User: How can a binder grip a helical surface where oily side chains lie among acidic ones, without burying charges unpaired? My target is a Streptomyces acyl carrier protein, and my binder is a nanobody.

Target: MTDQAVEEFGTESLVGILQELFGFPADVLAPTTTLDELGLDSLALLEMGAFLQERTGVEVGSRLGEISRSAPLDQVARTVAAALAR

Starting nanobody: DVQLVESGGGLVQPGGSLRLSCAASGFISDFDIMGWFRQAPGKEREFIGAILWSGGSAYYADSEQGRFTISRDNSKNTLYLQMNSLRPEDTAVYYCAKKDISRPRRGYGYDFYYWGQGTLVTVSS

Here is the predicted structure of the unmutated complex.
């Protein structure tokens, strides 16, 4: 069952994490919203990686550290999904 | 409930090195984040860098210039800050802090719940 949860990770999953960790209102979390527009820095990305590793057991922080801060959320979600599928 | 105690501060000449330690009493989860901050006289507290307690690479503030290295020793429950090529501008009180990733948030970004008392580093001729 964990494999199915990993395969279903998408932008909606990422939005839920951003709301849980950082408290963003939903109306600023569009698929085209960028990490820069949210003000998310390297520490925030470390926090996201730690959160995902706690829930999934998969180390995703290194992949998150490679993402451009101009990346939109749908691209970030695809990167996380690819890391979880490994 | 964790307590953090920094040590290793002192007077050092420009160009010198120091290693700071932060001994933690109590449990640190593999998913906790431990970090170093500093506050120079008359300035706001400044983030230096942090590490996920389970290990891996440390993450540093964008302004960091490669002179500092963060590491940890789980068997001693201790976080380290190695500082090289020290300059007078590095004179500050250095703080260790822990963020419990599972605690309810109280704010955005640098909301660390646990702080040490600080250790003074003075870089002077």
């Amino acid at each position: 069952m964990t494999d199915q949860a990993v395969e279903e990770f998408g932008t909606e999953s990422l939005v839920g994490i951003l709301q849980e960790l950082f408290g963003f209102p939903a109306d600023v979390l569009a698929p085209t919203t960028t990490l820069d527009e949210l003000g998310l820095d390297s520490l925030a990305l470390l926090e996201m990686g730690a959160f995902l590793q706690e829930r999934t057991g998969v180390e995703v922080g290194s992949r998150l550290g490679e993402i451009s801060r101009s990346a939109p959320l749908d691209q970030v979600a695809r990167t996380v999904a690819a890391a979880l599928a490994r | 409930d964790v307590q953090l105690v920094e040590s290793g501060g002192g007077l050092v000449q420009p160009g010198g090195s120091l290693r700071l330690s932060c001994a933690a009493s109590g449990f640190i989860s593999d998913f906790d984040i431990m970090g170093w901050f500093r506050q120079a006289p008359g300035k706001e507290r400044e983030f230096i860098g942090a590490i996920l307690w389970s290990g891996g690479s440390a993450y540093y503030a964008d302004s960091e210039q490669g002179r500092f290295t963060i590491s940890r020793d789980n068997s001693k429950n201790t976080l380290y800050l190695q500082m090289n090529s020290l300059r007078p501008e590095d004179t500050a009180v250095y703080y260790c802090a822990k963020k419990d990733i599972s605690r309810p948030r109280r704010g955005y970004g640098y909301d660390f719940y646990y702080w040490g008392q600080g250790t003074l580093v003075t870089v002077s001729s």

Advisor: In general, it needs nonpolar groups that fit the oily patches and polar partners for the acids. Here, the structures are computed models, and every outcome is a prediction drawn from them, not a measurement. Numbering runs sequentially along each chain, without an antibody scheme. Each variant is compared with the working design, which is replaced only when a variant ranks better.

User: What do the binder substitutions Y59Q and Y113H do?

Advisor: Tyr59 in CDR2 rests on target Leu46 and hydrogen-bonds to the target's Gly61 backbone, while Tyr113 in CDR3 has no steady contact. The pair ranks better and enters the working design. Gln59 lies against target Ser42 and Leu46, and His113 stays unengaged. Glutamine may suit that partly polar spot, though neither substitution is tested alone.

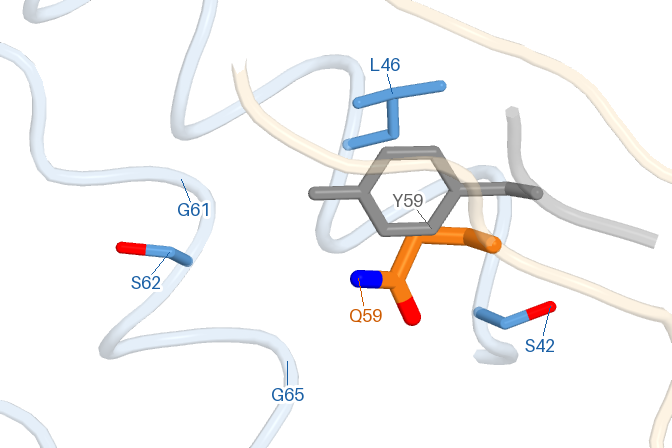
Y59Q, old side chain gray and new orange, with target residues including Ser42 and Leu46 in blue. The close-ups each come from a single predicted structure, whose polar contacts are dashed; the description keeps to bonds found in a majority of the models.

User: What about I51R with S57D?

Advisor: In CDR2, Ile51 grazes target Leu46 and Ser57 has no lasting partner. The ranking hardly moves. Arg51 and Asp57 add no contacts, which probably explains the indifference.

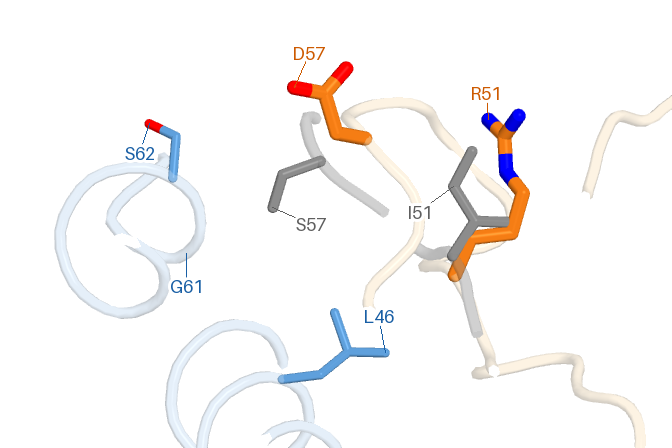
I51R and S57D near target Leu46, Gly61 and Ser62.

User: And F31K with S57T?

Advisor: Phe31 in CDR1 lies against target Gln53 and Glu54, while Ser57 is free. The calculation disfavors this variant. Lys31 forms a salt bridge with Glu54 but leaves Gln53, and Thr57 brushes target Ser62. Binder Gln59 gains a hydrogen bond, but binder Ile101 loses target Ala50. The lost packing may outweigh the polar gains.

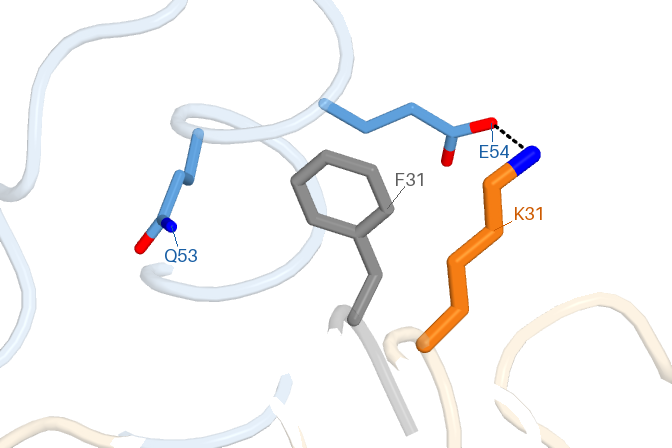
F31K beside target Gln53 and Glu54.

User: How do L52Y and G109I fare?

Advisor: Leu52 in CDR2 covers target Ala50, and Gly109 in CDR3 skims target Leu43 and Glu47. The variant ranks far worse. No reliable binding arrangement emerges, so new contacts are unknown, but either larger side chain could crowd the helix.

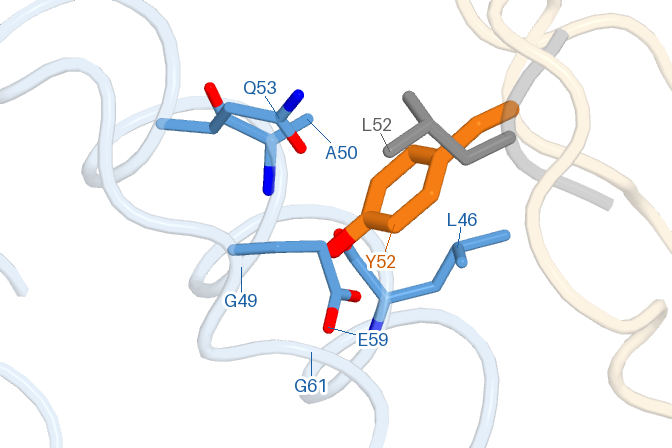
L52Y with target Leu46, Ala50 and Gln53.

User: What happens with F31T and L52N?

Advisor: Phe31 contacts target Gln53 and Glu54, and Leu52 meets target Ala50. The modelled interaction is about as strong as before. Thr31 keeps both partners and hydrogen-bonds to Glu54, whereas Asn52 makes only glancing contacts. A gain and a loss may cancel.

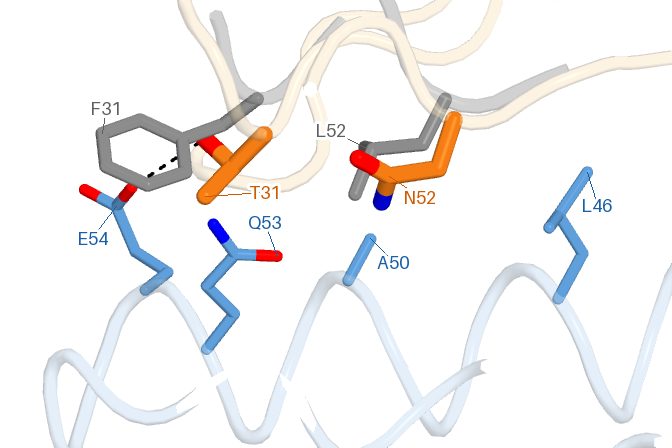
F31T and L52N with target Ala50, Gln53 and Glu54.

User: And I33M with I101R?

Advisor: Ile33 in CDR1 sits on target Leu46, Glu47 and Ala50, and Ile101 in CDR3 on target Glu47, Ala50 and Phe51. This pair is strongly disfavored, and the nanobody cannot be placed with confidence. Longer side chains may fit poorly here, even with an acid near the arginine.

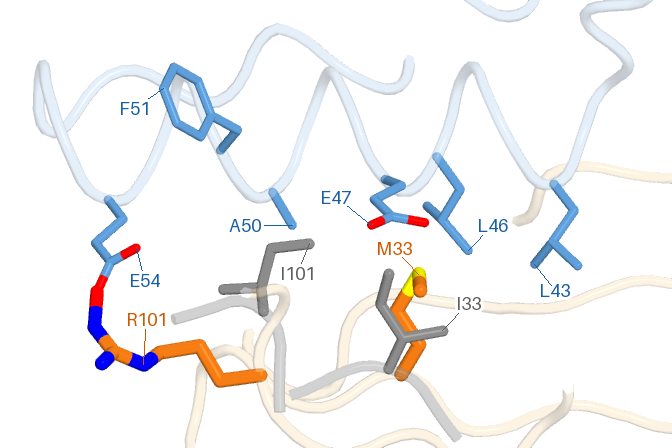
I33M and I101R with target Leu46, Glu47, Ala50 and Phe51.

User: What about F31T with R105P?

Advisor: Phe31 lies on target Gln53 and Glu54. Arg105 in CDR3 touches target Leu21 and Phe22 and pairs with Glu47. The calculation favors this variant, and both substitutions carry forward. Thr31 adds a hydrogen bond to Glu54, while Pro105 has no steady contact. Binder Lys99 takes over the Glu47 salt bridge, and binder Ser54 bonds to Gln53. This rearranged polar network may explain the gain, which belongs to the pair.

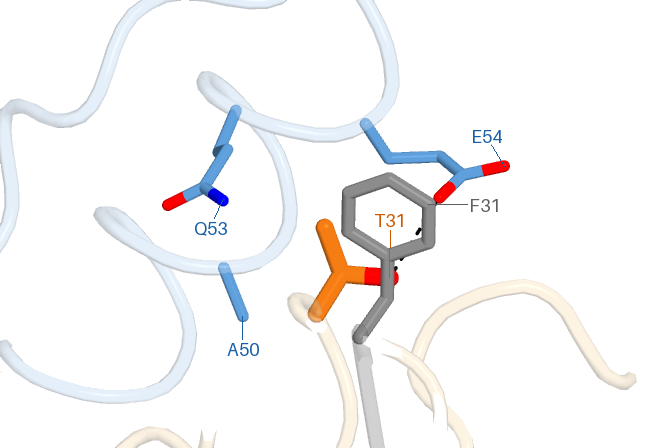
F31T with target Ala50, Gln53 and Glu54.

User: What do I33W and L52Y do?

Advisor: Both original residues touch target Ala50, with Ile33 also reaching target Leu46 and Glu47. The variant ranks far worse and yields no trustworthy complex. Large rings probably lack room against this helix.

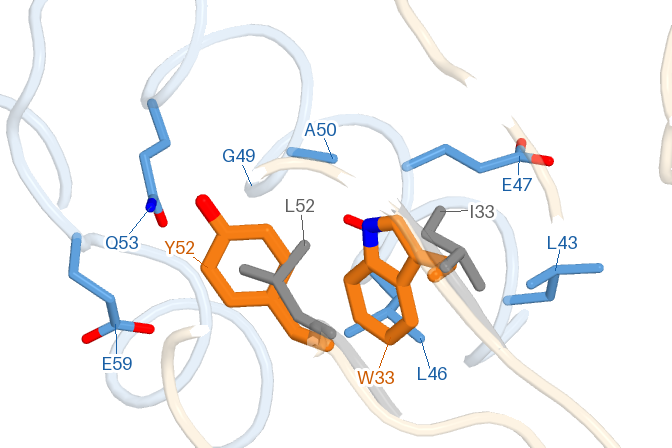
I33W and L52Y overlaid on the earlier design's pose, near target Leu46, Glu47 and Ala50.

User: And A50L with G109D?

Advisor: The binder's own Ala50 lightly touches target Leu43 and Leu46, and Gly109 grazes target Leu43 and Glu47. The calculation heavily disfavors the pair, leaving the binding geometry uncertain. Both substitutions tried at 109 add bulk where space may be scarce, though Leu50 could also be responsible.

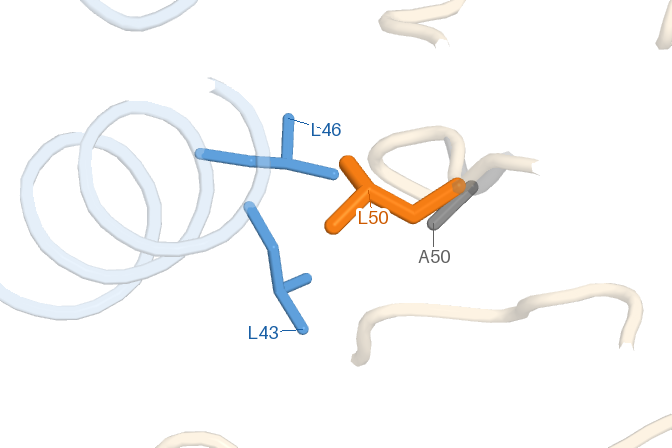
A50L overlaid on the earlier design's pose, near target Leu43 and Leu46.

User: How about Q59N with I101R?

Advisor: Gln59 meets target Ser42 and Leu46, while Ile101 nestles among target Leu21, Glu47, Ala50 and Phe51. The modelled interaction gets much weaker, with no dependable placement. Arg101 is shared with another steep drop, which casts suspicion on it without isolating it.

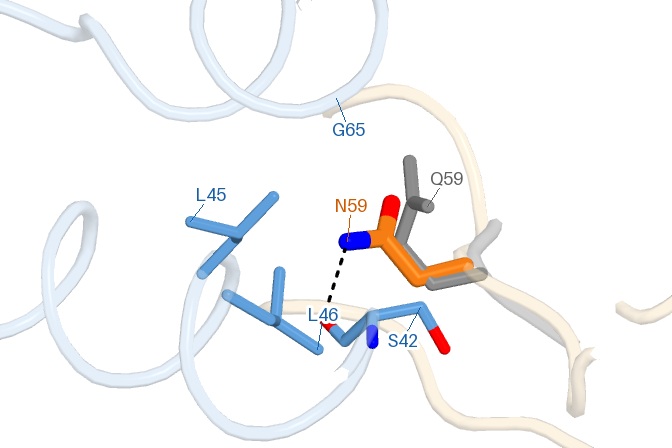
Q59N with target Ser42, Leu45 and Leu46.

User: What comes of I51W and L52M?

Advisor: Ile51 skims target Leu46, and Leu52 covers target Ala50. The variant ranks about the same. Trp51 remains marginal, Met52 adds target Gln53, and binder Ile101 reaches target Glu54. Flexible methionine seems able to do leucine's job.

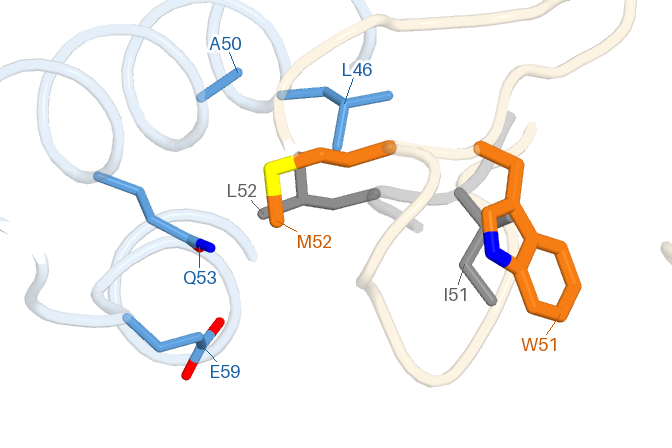
I51W and L52M near target Leu46, Ala50 and Gln53.

User: And I101V with Y108F?

Advisor: Ile101 contacts target Leu21, Glu47, Ala50 and Phe51, while Tyr108 in CDR3 just reaches Glu47. The calculation has no clear preference. Val101 keeps only target Ala50, but Phe108 meets target Phe22, Phe24 and Leu40, and binder Pro105 gains Leu21. New nonpolar contacts may offset those lost.

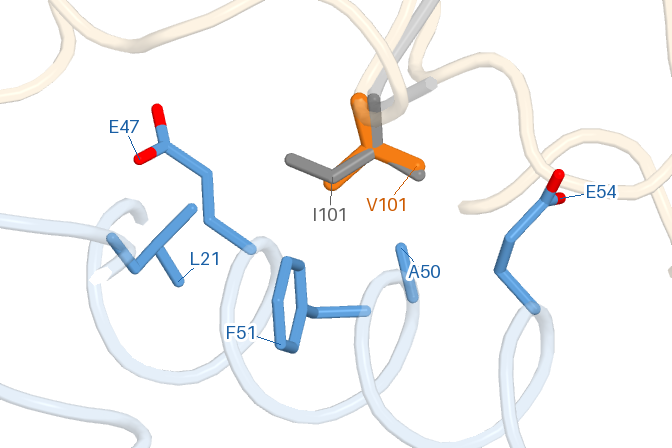
I101V with target Leu21, Glu47, Ala50 and Phe51.

User: What about D30S with Q59Y?

Advisor: Asp30 in CDR1 brushes target Gln53, and Gln59 rests on target Ser42 and Leu46. This ranks worse. Ser30 stays peripheral, while Tyr59 adds packing on target Leu45 and Gly65 and bonds to the Gly61 and Gly65 backbones. However, binder Tyr110 loses its hydrogen bond to target Asp41, a possible cost.

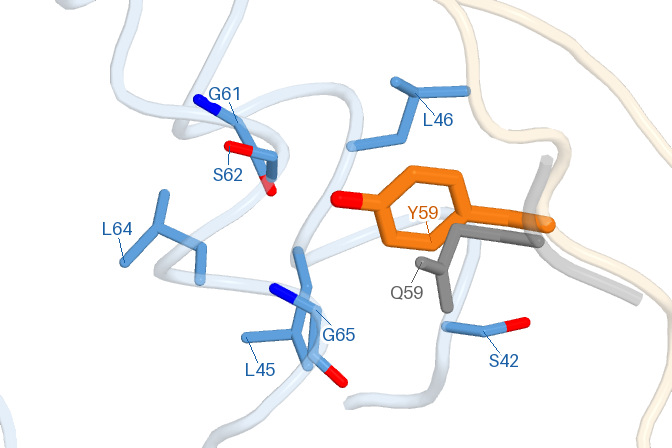
Q59Y with target Ser42, Leu46, Gly61 and Gly65.

User: And Q59Y with S102R?

Advisor: Gln59 again starts on target Ser42 and Leu46, and Ser102 in CDR3 grazes target Glu54. The ranking is essentially level. Tyr59 makes the same broad contacts, and Arg102 lies against Glu54, perhaps offsetting a cost of tyrosine.

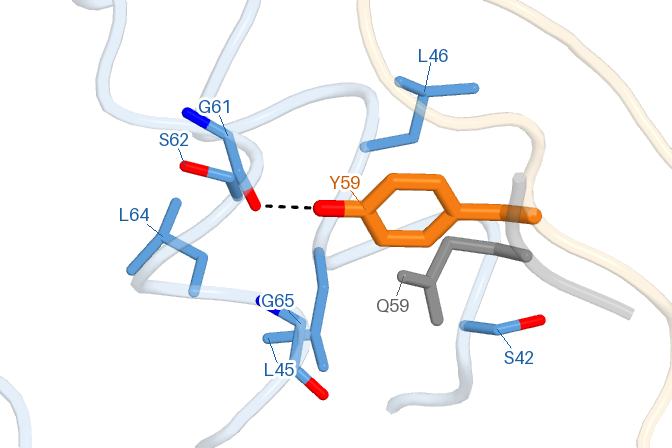
Q59Y beside target Leu45, Leu46 and Gly65.

User: What if D30N accompanies Q59Y?

Advisor: Asp30 only just meets target Gln53, while Gln59 contacts target Ser42 and Leu46. The modelled interaction weakens. Asn30 still grazes Gln53 and Tyr59 again gains contacts, so contacts do not explain the drop. Either tyrosine or the removal of Asp30 could matter.

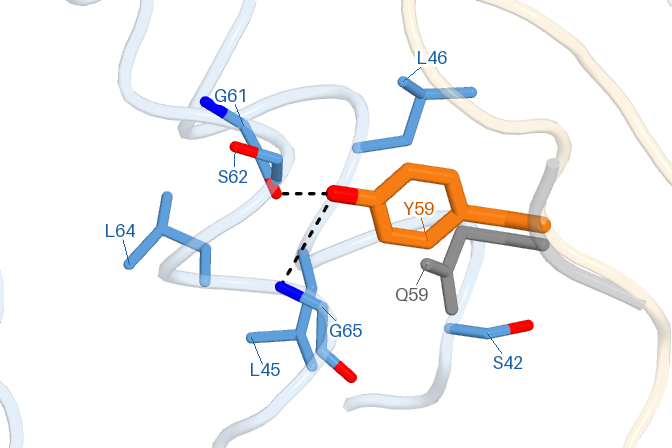
Q59Y near target Ser42, Gly61 and Gly65.

User: How do A50M and R106Y fare?

Advisor: Binder Ala50 skims target Leu43 and Leu46. Arg106 in CDR3 pairs with target Glu20 and touches Leu21, though near the target's like-charged Arg55. The variant is disfavored. Met50 presses on target Leu43, Leu46 and Glu47, and Tyr106 on target Glu20, Leu21 and Phe51. The Glu20 salt bridge goes, and binder Tyr60, Asp62 and Phe112 lose their links to target Ser42, Arg69 and Leu43, respectively. Added bulk may shift the interface.

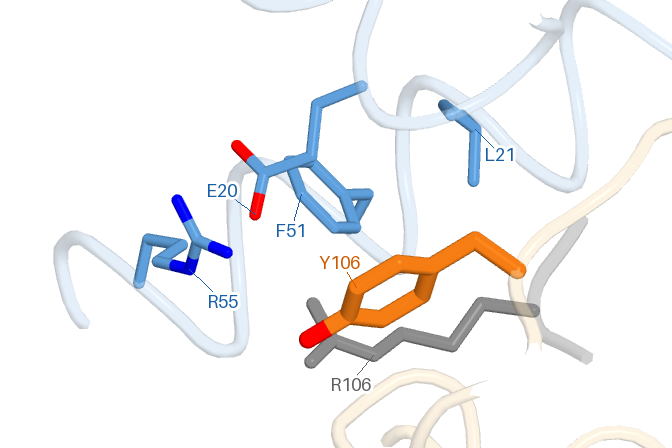
R106Y with target Glu20, Leu21, Phe51 and Arg55.

User: And L52K with Q59S?

Advisor: Leu52 covers target Ala50, and Gln59 meets target Ser42 and Leu46. Predicted strength is little changed. Both replacements keep those contacts. Lys52 also bonds to target Gln53 and pairs with target Glu59, but binder Ser54 loses its Gln53 bond, suggesting an even trade.

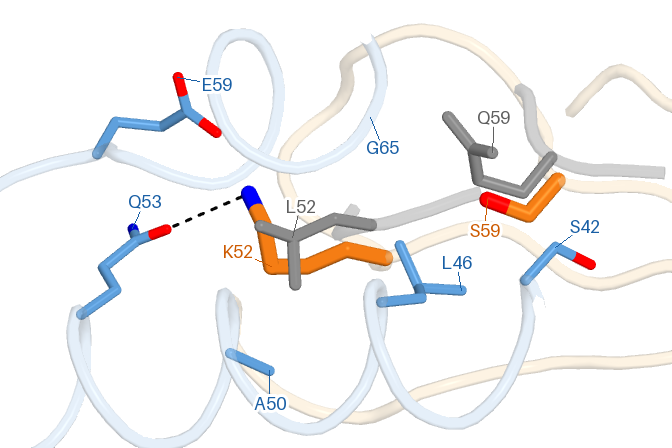
L52K and Q59S with target Ser42, Ala50, Gln53 and Glu59.

User: What do I33Y and F112L do?

Advisor: Ile33 sits on target Leu46, Glu47 and Ala50, and Phe112 in CDR3 on target Leu43. The pair ranks far worse, with no credible docked structure. Every larger residue tried at 33 accompanies a steep fall, suggesting a tight space, although each comes with another substitution.

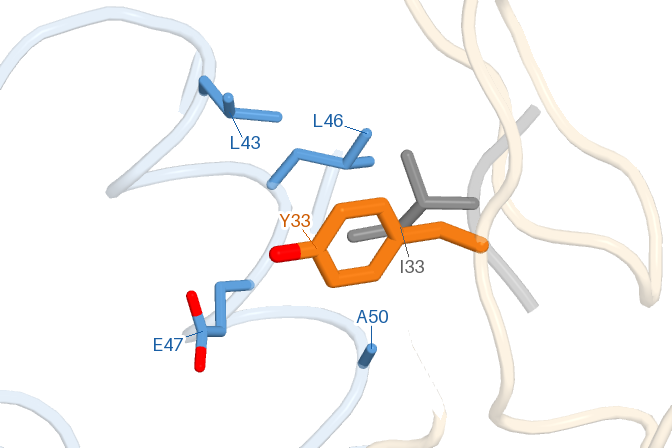
I33Y with target Leu43, Leu46, Glu47 and Ala50.

User: What about S57L with S102R?

Advisor: Ser57 lacks a steady partner, and Ser102 brushes target Glu54. The modelled interaction gets stronger, and both substitutions are kept. Leu57 lightly touches target Leu46 and Ser62, while Arg102 lies against Glu54. Extra nonpolar cover and positive charge near an acid may both help, but their shares are unresolved.

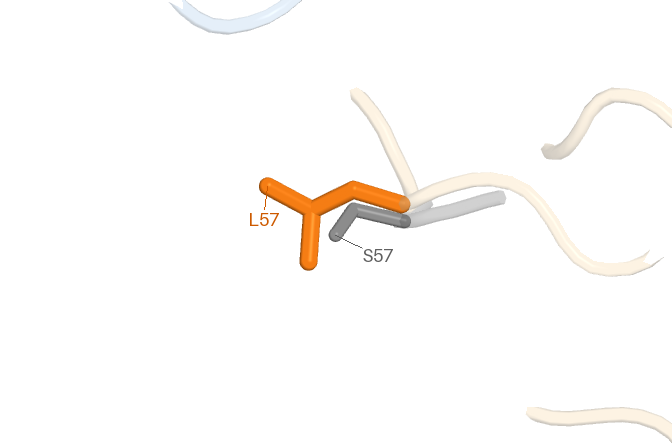
S57L, with no target residue close enough to draw.

User: Which design ranks best overall?

Advisor: The working design, carrying F31T, S57L, Y59Q, S102R, R105P and Y113H. It ranks far better than the start, and its interface is predicted with moderate confidence.

Final nanobody: DVQLVESGGGLVQPGGSLRLSCAASGFISDTDIMGWFRQAPGKEREFIGAILWSGGLAQYADSEQGRFTISRDNSKNTLYLQMNSLRPEDTAVYYCAKKDIRRPPRGYGYDFHYWGQGTLVTVSS

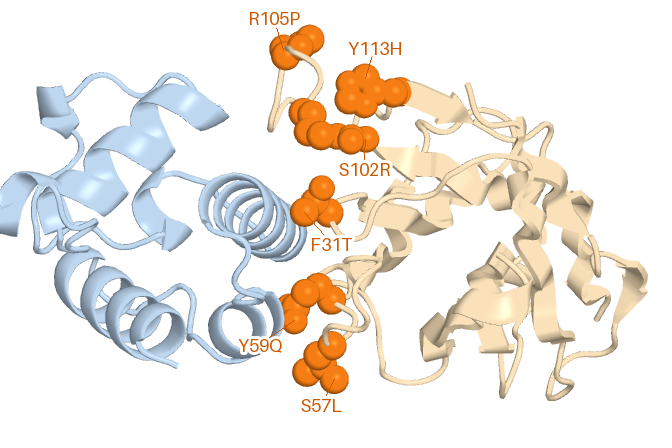
The final complex, target pale blue and binder pale orange, with side chains changed from the start as orange spheres.

User: So what does this target want from a binder?

Advisor: The predictions favor a snug nonpolar center. Binder Ile33, Leu52 and Ile101 cover the target helix from Leu46 to Phe51, while the binder's aromatic Phe47, Tyr110 and Phe112 gather on target Leu43.

Around that center, they favor polar partners. Binder Thr31, Ser54, Tyr110 and the Tyr60 backbone hydrogen-bond to target Glu54, Gln53, Asp41 and Ser42, respectively. Binder Lys99 and Asp62 form salt bridges with target Glu47 and Arg69. Binder Gln59 rests on target Ser42 and Leu46, and binder Arg102 on target Glu54.

With the caution that all substitutions come in pairs, the predictions argue against enlarging binder positions 33, 50 and 109, against arginine at 101, and against tyrosine at the otherwise tolerant 52. Restoring Tyr59 adds contacts yet never ranks better, so extra contacts alone are a poor guide to predicted binding.